The target was the PTS sugar transporter subunit IIA from Lacticaseibacillus paracasei.

Target sequence: MIKSILFTHGKLSEGLISAVEVIGGTIPNLTTLSLTLEDNPDDVRLQLDQLINKASSTDQFLILNDIFGGTPSNQSLISAAKHPKSKIRVIAGVNLGMMLELLSSVEQFNDVDELADRCLEAGEKGIIDSSRKVRS

Starting nanobody, numbered sequentially along the chain: QVQLVQSGGGLVQAGGSLRLSCAASVRFSSLLKMGWYRQAPGKQRELVADISMFGLAFYADSGKGRFTISRDNAKNTVYLQMNRLKPEDTAVYYCHARIRGQPGGHAWGQGTQVTVSS

Structure prediction before any mutation:
């Protein structure tokens, strides 16, 4: 089973989930983690480690972060490195296009690498200069 | 309940073209995406192409550059134009739709045979 973790700063995870629910529905097997000013980063990473540790040996993880090099992204990479027997893919630069692709595709893929590549492509393709597109 | 009715397919010589059609019983606004999978004998069903509710198309490597997916919103119909067909494209092609909702669902067409002779 592919399990997804949306790990971002602030309320971004909540906002993304809210928009996904309005547009298309609820993403199955998704957990959110947030780093706020009030959070201890070590406590949030412990929560991430616990999510991975309680999974079955056949579970795979897709971790989506807001920005590469930020604390959520760095902590996700640390946690992935600590679980080398688990199949974990970490991607950053999450946007609504990625989240909608995750909603529509997660049940259709058995390999987290394929799902991650698909989400990356959807996120990139969804960034459009709308003024230029409608003129062409 | 979403129904998908496929048309097209058949026998074609290598290098030829076919156009598959799939009509949905609901408006596209009820769906997250539509597309095609294919299954050759003894193989797993594999994605060929799909198109999102916002019109963004994606292609598997096997058909990239040769296949084009499009949609007609007025007819609730999605098309797969397959050009420069090869014998390895021989398969049953299934239309698929991912349905909006909580939990959403899936719909599958009846399947259509595509046979590419060498």
């Amino acid at each position: 089973m592919i399990k997804s973790i949306l790990f971002t700063h602030g309320k971004l995870s909540e906002g993304l989930i809210s928009a996904v629910e309005v547009i298309g529905g609820t993403i199955p097997n998704l957990t959110t983690l947030s780093l706020t000013l009030e959070d201890n980063p070590d406590d949030v990473r412990l929560q991430l480690d616990q999510l991975i540790n309680k999974a079955s040996s056949t579970d795979q993880f897709l971790i989506l972060n807001d920005i590469f090099g930020g604390t959520p992204s760095n902590q996700s990479l640390i946690s992935a490195a600590k679980h080398p027997k688990s199949k974990i893919r970490v991607i950053a630069g999450v946007n609504l296009g990625m989240m909608l692709e995750l909603l529509s595709s997660v049940e259709q893929f058995n390999d987290v690498d394929e799902l991650a590549d698909r989400c990356l492509e959807a996120g990139e393709k969804g960034i459009i200069d709308s003024s230029r597109k409608v003129r062409s | 309940q979403v129904q998908l009715v496929q048309s097209g397919g058949g026998l074609v010589q290598a290098g030829g073209s076919l156009r598959l059609s799939c009509a949905a019983s609901v408006r596209f606004s009820s769906l997250l995406k539509m597309g095609w999978y294919r299954q050759a004998p003894g193989k797993q069903r594999e994605l060929v192409a799909d198109i999102s509710m916002f019109g963004l198309a994606f292609y598997a490597d096997s058909g990239k550059g040769r296949f084009t997916i499009s949609r007609d919103n007025a007819k609730n119909t999605v098309y797969l134009q397959m050009n420069r067909l090869k014998p390895e494209d021989t398969a049953v092609y299934y239309c698929h739709a991912r349905i909006r909702g909580q939990p959403g669902g899936h719909a599958w067409g009846q399947g259509t045979q595509v046979t590419v002779s060498s």

Every structure and every gain or loss in binding described here was computed, and none was measured.

The first mutant, L56I/G101F, came out ahead of the starting nanobody in the prediction. In CDR3, G101 had offered only a backbone hydrogen bond to the target's G24. Phenylalanine kept that bond and laid its ring against target V22, I23 and G24, a largely nonpolar patch at the end of a helix. In CDR2, isoleucine packed against target K125 as leucine had. The added burial was the visible difference, but the branched isoleucine may also have steadied its loop, so neither change could take the credit alone. This became the working design.

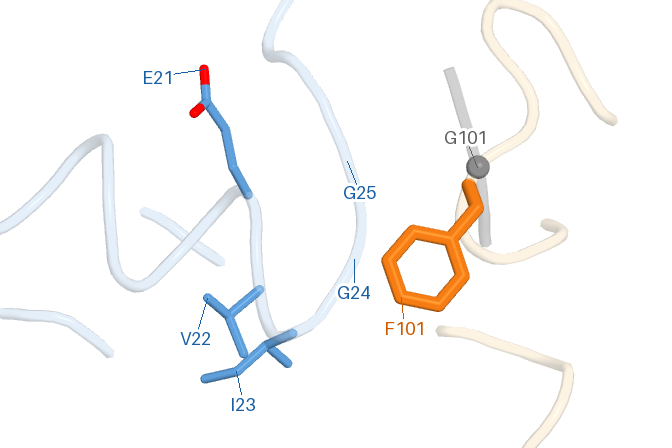
G101F beside target V22, I23 and G24, with the old side chain in gray, the new one in orange and the target's residues in blue. Throughout, dashed lines are the polar contacts of just the one model drawn; the text counts only contacts that most of the models share.

With F58Q/R100I, predicted binding was much weaker than for the working design. The ring of F58 in CDR2 had rested on target R118, E121 and A122, where long charged side chains offer greasy stems to an aromatic. Glutamine ended up at target Q108 and F109 instead, with the nanobody docked differently. In CDR3, isoleucine could pack on target I23 but could not replace the hydrogen bond from R100 to that residue's backbone. Either loss could have unseated the binder.

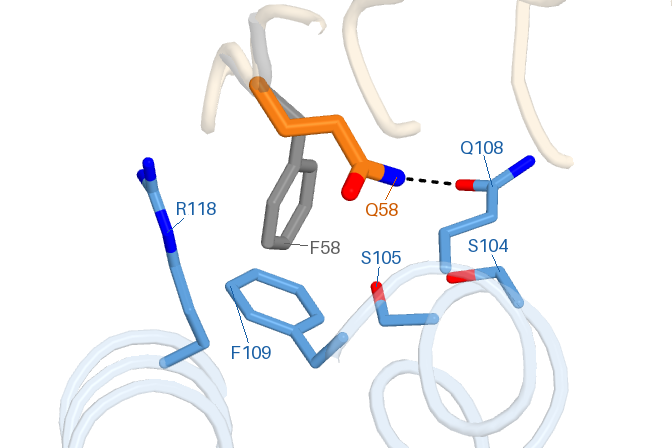
F58Q with target Q108, F109 and R118, the old binder laid onto the new pose.

A57D/F58Y finished about level in the prediction. Aspartate at CDR2 position 57 kept the backbone hydrogen bond to target K125 and added a salt bridge to it. Tyrosine still lay on target R118 and E121, though no longer on A122. An exposed salt bridge often earns little because both partners are already well hydrated, or a small gain and loss may have cancelled. Neither change was kept.

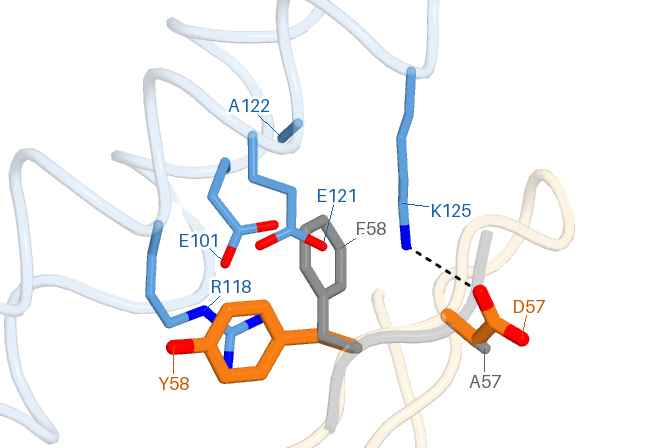
F58Y and A57D near target R118, E121, A122 and K125.

K33E/H106Y was far inferior by the score, and no reliable docking emerged. K33 in CDR1 had packed on target S104 and hydrogen bonded to S105, while H106 in CDR3 had hydrogen bonded to target E107 and Q108. K33 sat near the target's positive R118, so reversing its charge might have looked helpful. However, the target's acidic E101 was also close and had formed a salt bridge with K33 in the starting complex. Repulsion there or the bulk of tyrosine could have been responsible, but there were no dependable new contacts to judge from.

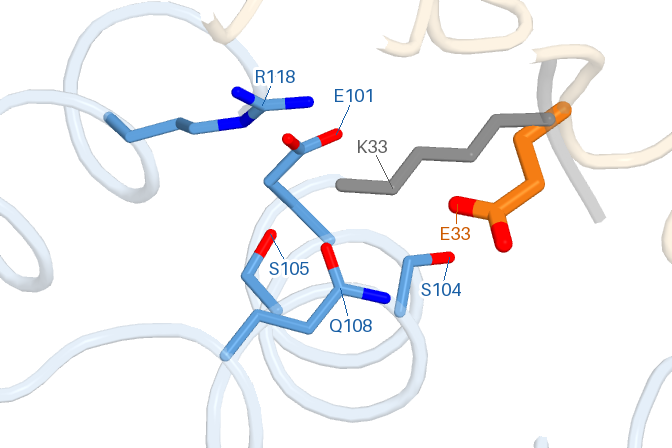
K33E with target E101, S104, S105 and R118.

Predicted affinity was much lower for D50N/R98Q. These changes neutralized both binder residues that formed salt bridges: D50 in CDR2 with target R118, and R98 in CDR3 with target E107. The nanobody took a different pose, in which N50 hydrogen bonded to target Q108 and Q98 only grazed target G24. Amides can still hydrogen bond, but here they apparently could not hold the register that the charge pairs had helped set.

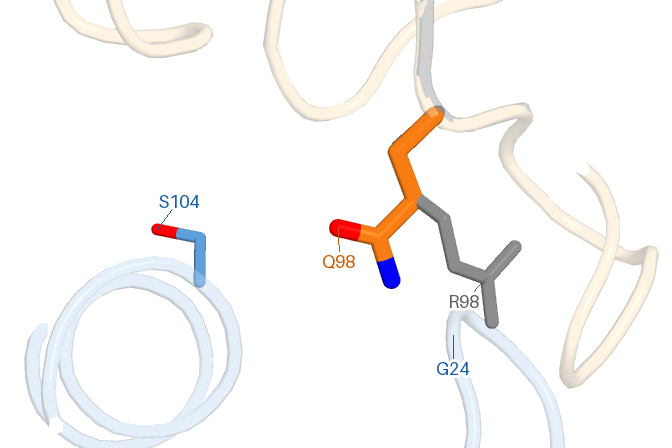
R98Q with target G24 and S104, the old binder laid onto the new pose.

F58H/R98N came out far behind in the prediction. Histidine covered the same target residues as phenylalanine, R118, E121 and A122, although with a smaller, more polar ring. Asparagine still packed on target S104 but lost the salt bridge to E107, and the binder's H106 lost its hydrogen bond to that glutamate too. The contacts pointed toward position 98 as the larger problem, without clearing the histidine.

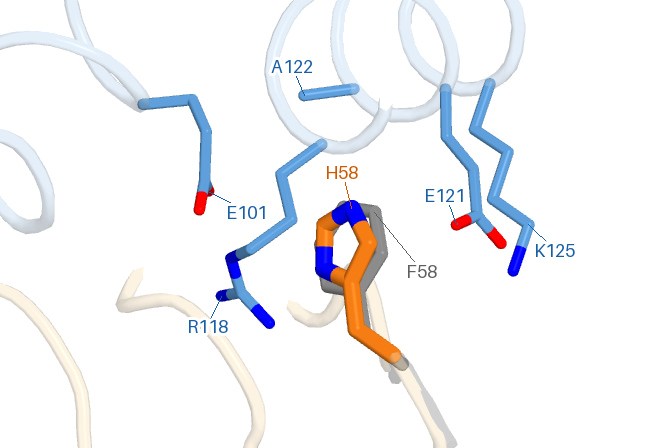
F58H against target R118, E121 and A122.

For L32I/R100I, predicted binding was far weaker. L32 in CDR1 had fitted against target L103 and S104, whereas isoleucine, which branches closer to the backbone, merely brushed them. I100 again traded a hydrogen bond to the target's I23 backbone for packing. The nanobody shifted and picked up contacts through L47 and F54, but its K33 lost the bond to target S105 and its A57 the bond to target K125. R100I had now appeared in two large losses, which cast suspicion on it, though it was never tried alone.

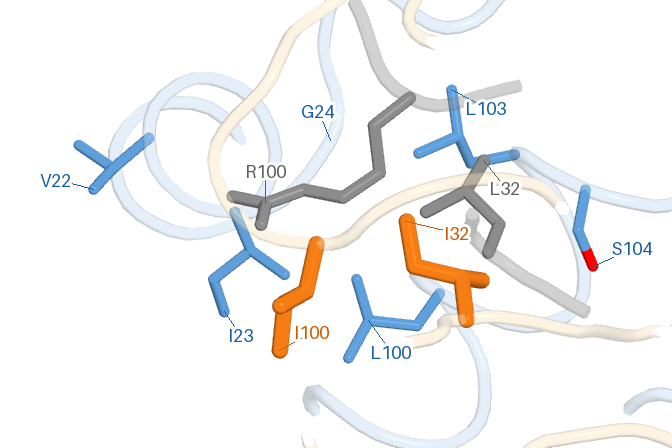
L32I and R100I near target I23, G24, L103 and S104.

D50Y/G104K left predicted affinity about unchanged. D50 had paired with target R118 while sitting close to the like charge of target E101. Tyrosine gave up both the attraction and the repulsion, and in a different pose it hydrogen bonded to target S105 and the backbone of S104. In CDR3, G104 had only skimmed target E107, and lysine found no lasting partner. The D50 salt bridge therefore seemed dispensable, at least when another docking was available. The working design stayed as it was.

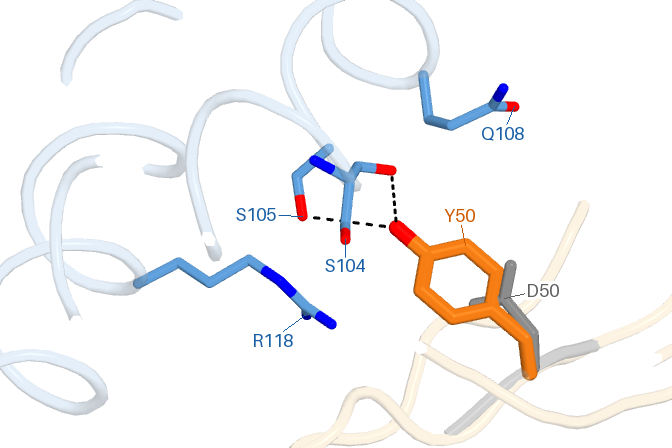
D50Y with target S104, S105 and R118, the old binder laid onto the new pose.

The pair F101L/Q102E, both in CDR3, roughly tied with the working design by the score. Leucine kept the backbone bond and the packing at target G24 but no longer covered V22 and I23. Position 102 had no persistent target contact as either glutamine or glutamate. This suggested that the full reach of the phenylalanine ring was not essential and that a smaller hydrophobic residue could serve. The changes were not carried forward.

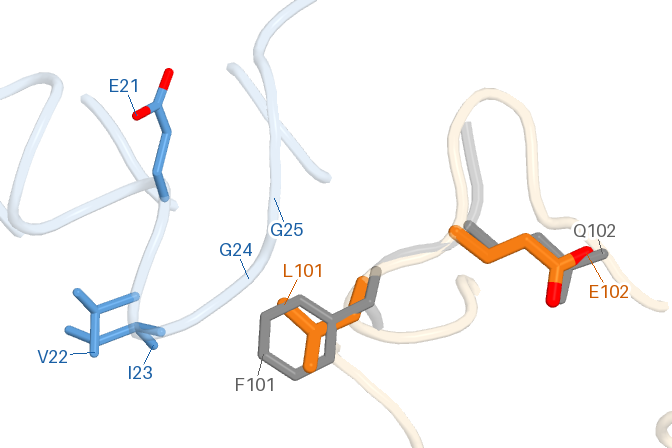
F101L and Q102E beside target V22, I23, G24 and G25.

Predicted binding was also about the same with F54L/R98K. Leucine at CDR2 position 54 lost the phenylalanine's packing on target I23. Lysine no longer packed on target S104 but preserved the salt bridge to E107, and the binder's G104 gained a backbone hydrogen bond to that glutamate. Set beside the glutamine and asparagine mutants, this suggested that positive charge at 98 mattered more than the exact shape of arginine. The working design kept F54 and R98.

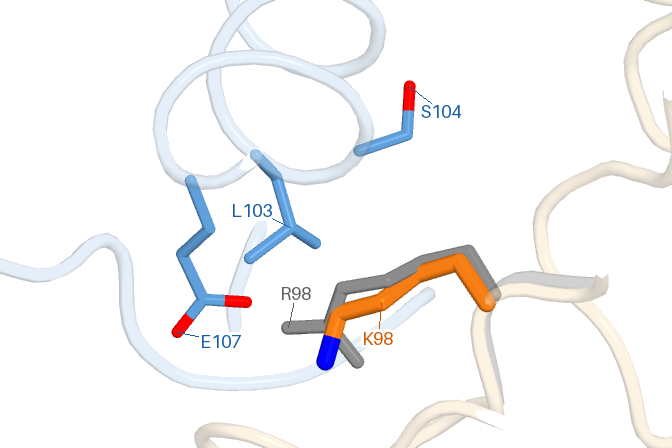
R98K near target L103, S104 and E107.

I56L/Q102E came out behind in the prediction. Restoring the original CDR2 leucine went with a different pose, in which it touched target R118, E121 and A122 as well as K125, while E102 just brushed target I23. Leucine's broader contact did not explain the loss. Since Q102E had been tolerated alongside F101L, the result hinted that isoleucine at 56 had contributed to the first mutant's gain.

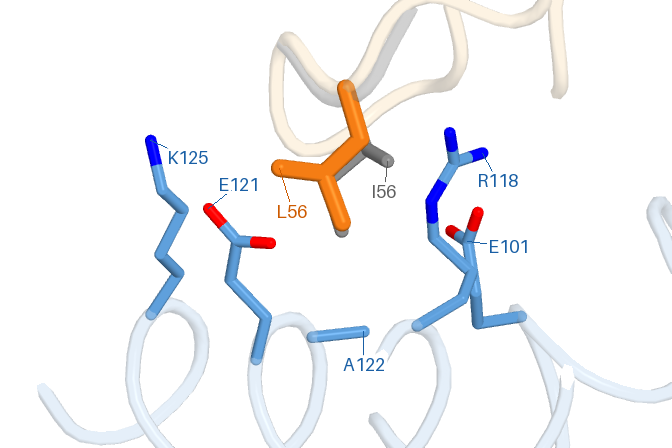
I56L with target R118, E121, A122 and K125, the old binder laid onto the new pose.

L32R/R98I gave much lower predicted affinity, and the nanobody had no trustworthy placement on the target. One change put a long, charged side chain where leucine had packed on target L103 and S104. The other put a hydrophobic residue where arginine had paired with target E107. The net charge was the same, so if these mismatches were the cause, what mattered was where the charge sat.

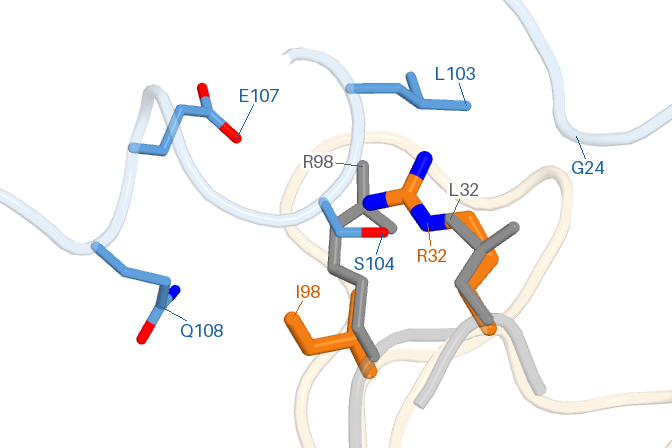
L32R and R98I with target L103, S104 and E107.

F58T/R98W was inferior by the score. Threonine hydrogen bonded to target R118 and packed on F109, abandoning the phenylalanine's broad seat. Tryptophan packed on target L103 and S104 but could not pair with E107. As the nanobody shifted, its K33, L47 and D50 gained contacts with target Q108, while its L32 lost L103 and S104 and its A57 lost the bond to K125. The drop was smaller than in the other mutants with an uncharged residue at 98, perhaps because the new contacts partly compensated.

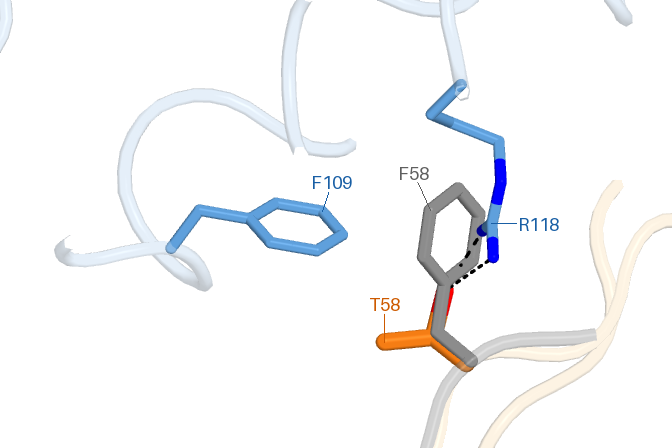
F58T with target F109 and R118, the old binder laid onto the new pose.

With F54L/F101D, predicted binding was weaker. L54 left target I23 and made only glancing contact with target L100. Aspartate kept the backbone bond to target G24 and added a hydrogen bond to the backbone of G25, but the packing on V22, I23 and G24 disappeared. Extra hydrogen bonds from the binder's K33 and R100 did not make up the difference. F54L had been tolerated alongside R98K, so the likelier cause was a carboxylate on a nonpolar patch, although losing both rings from target I23 may have compounded it.

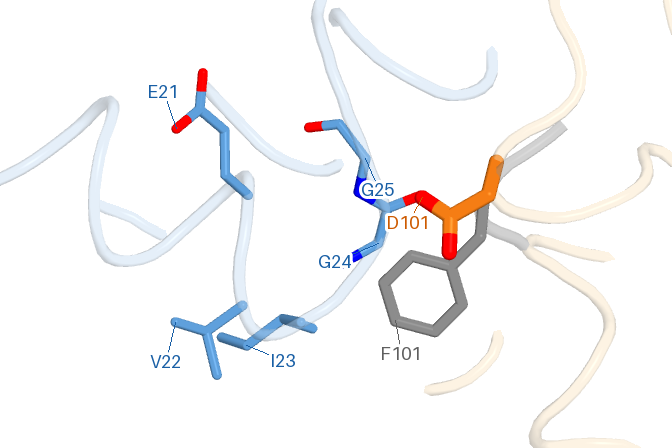
F101D beside target V22, I23, G24 and G25.

L31F/A57T came out ahead in the prediction and became the working design. Position 31 in CDR1 had no stable contact with the target before or after, and threonine at CDR2 position 57 made the same backbone hydrogen bond to target K125 as alanine. The contacts did not account for the gain. Either change might have helped settle its loop, but they were not tested separately.

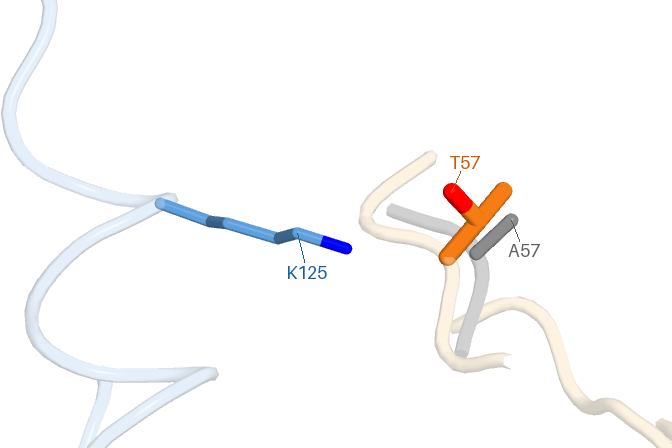
A57T next to target K125.

The best design overall was therefore L31F/L56I/A57T/G101F. Its predicted binding was much stronger than that of the starting nanobody, with moderate confidence in the modelled interface.

Final sequence: QVQLVQSGGGLVQAGGSLRLSCAASVRFSSFLKMGWYRQAPGKQRELVADISMFGITFYADSGKGRFTISRDNAKNTVYLQMNRLKPEDTAVYYCHARIRFQPGGHAWGQGTQVTVSS

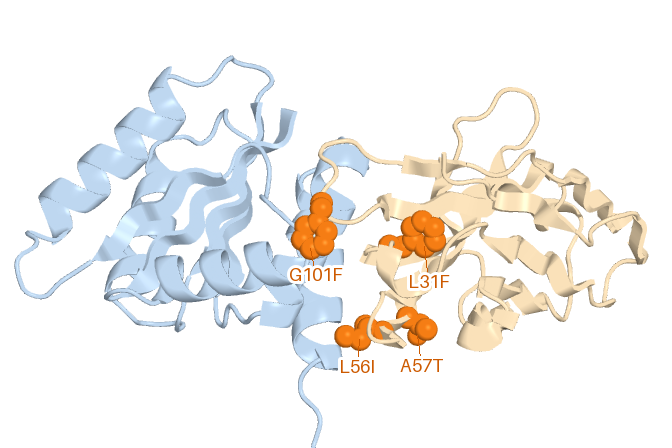
The whole final complex, with the target in pale blue, the binder in pale orange and the side chains that differ from the start as orange spheres.

Because the changes came in pairs, what this target wanted had to be inferred. The clearest pattern in the predictions favored a positive residue at binder position 98, arginine or lysine, facing target E107. At target V22 to G24, they favored a hydrophobic side chain at binder 101, with its backbone bond intact, and R100 bonding to the I23 backbone. On the target's R118 to K125 helix, they favored phenylalanine or tyrosine at binder 58, isoleucine at 56 and a preserved backbone bond from 57, where threonine accompanied F31 in the best design. They also favored leaving the binder's L32 on target L103 and S104, K33 at S105, and H106 at Q108.

Binder positions 50, 54, 102 and 104 each accepted a replacement in at least one pairing. The changes to avoid, going by the predictions, were removing the charge at 98, putting a smaller polar residue at 58, placing an acid at 33 or 101, replacing R100 with isoleucine, and reshaping or charging L32.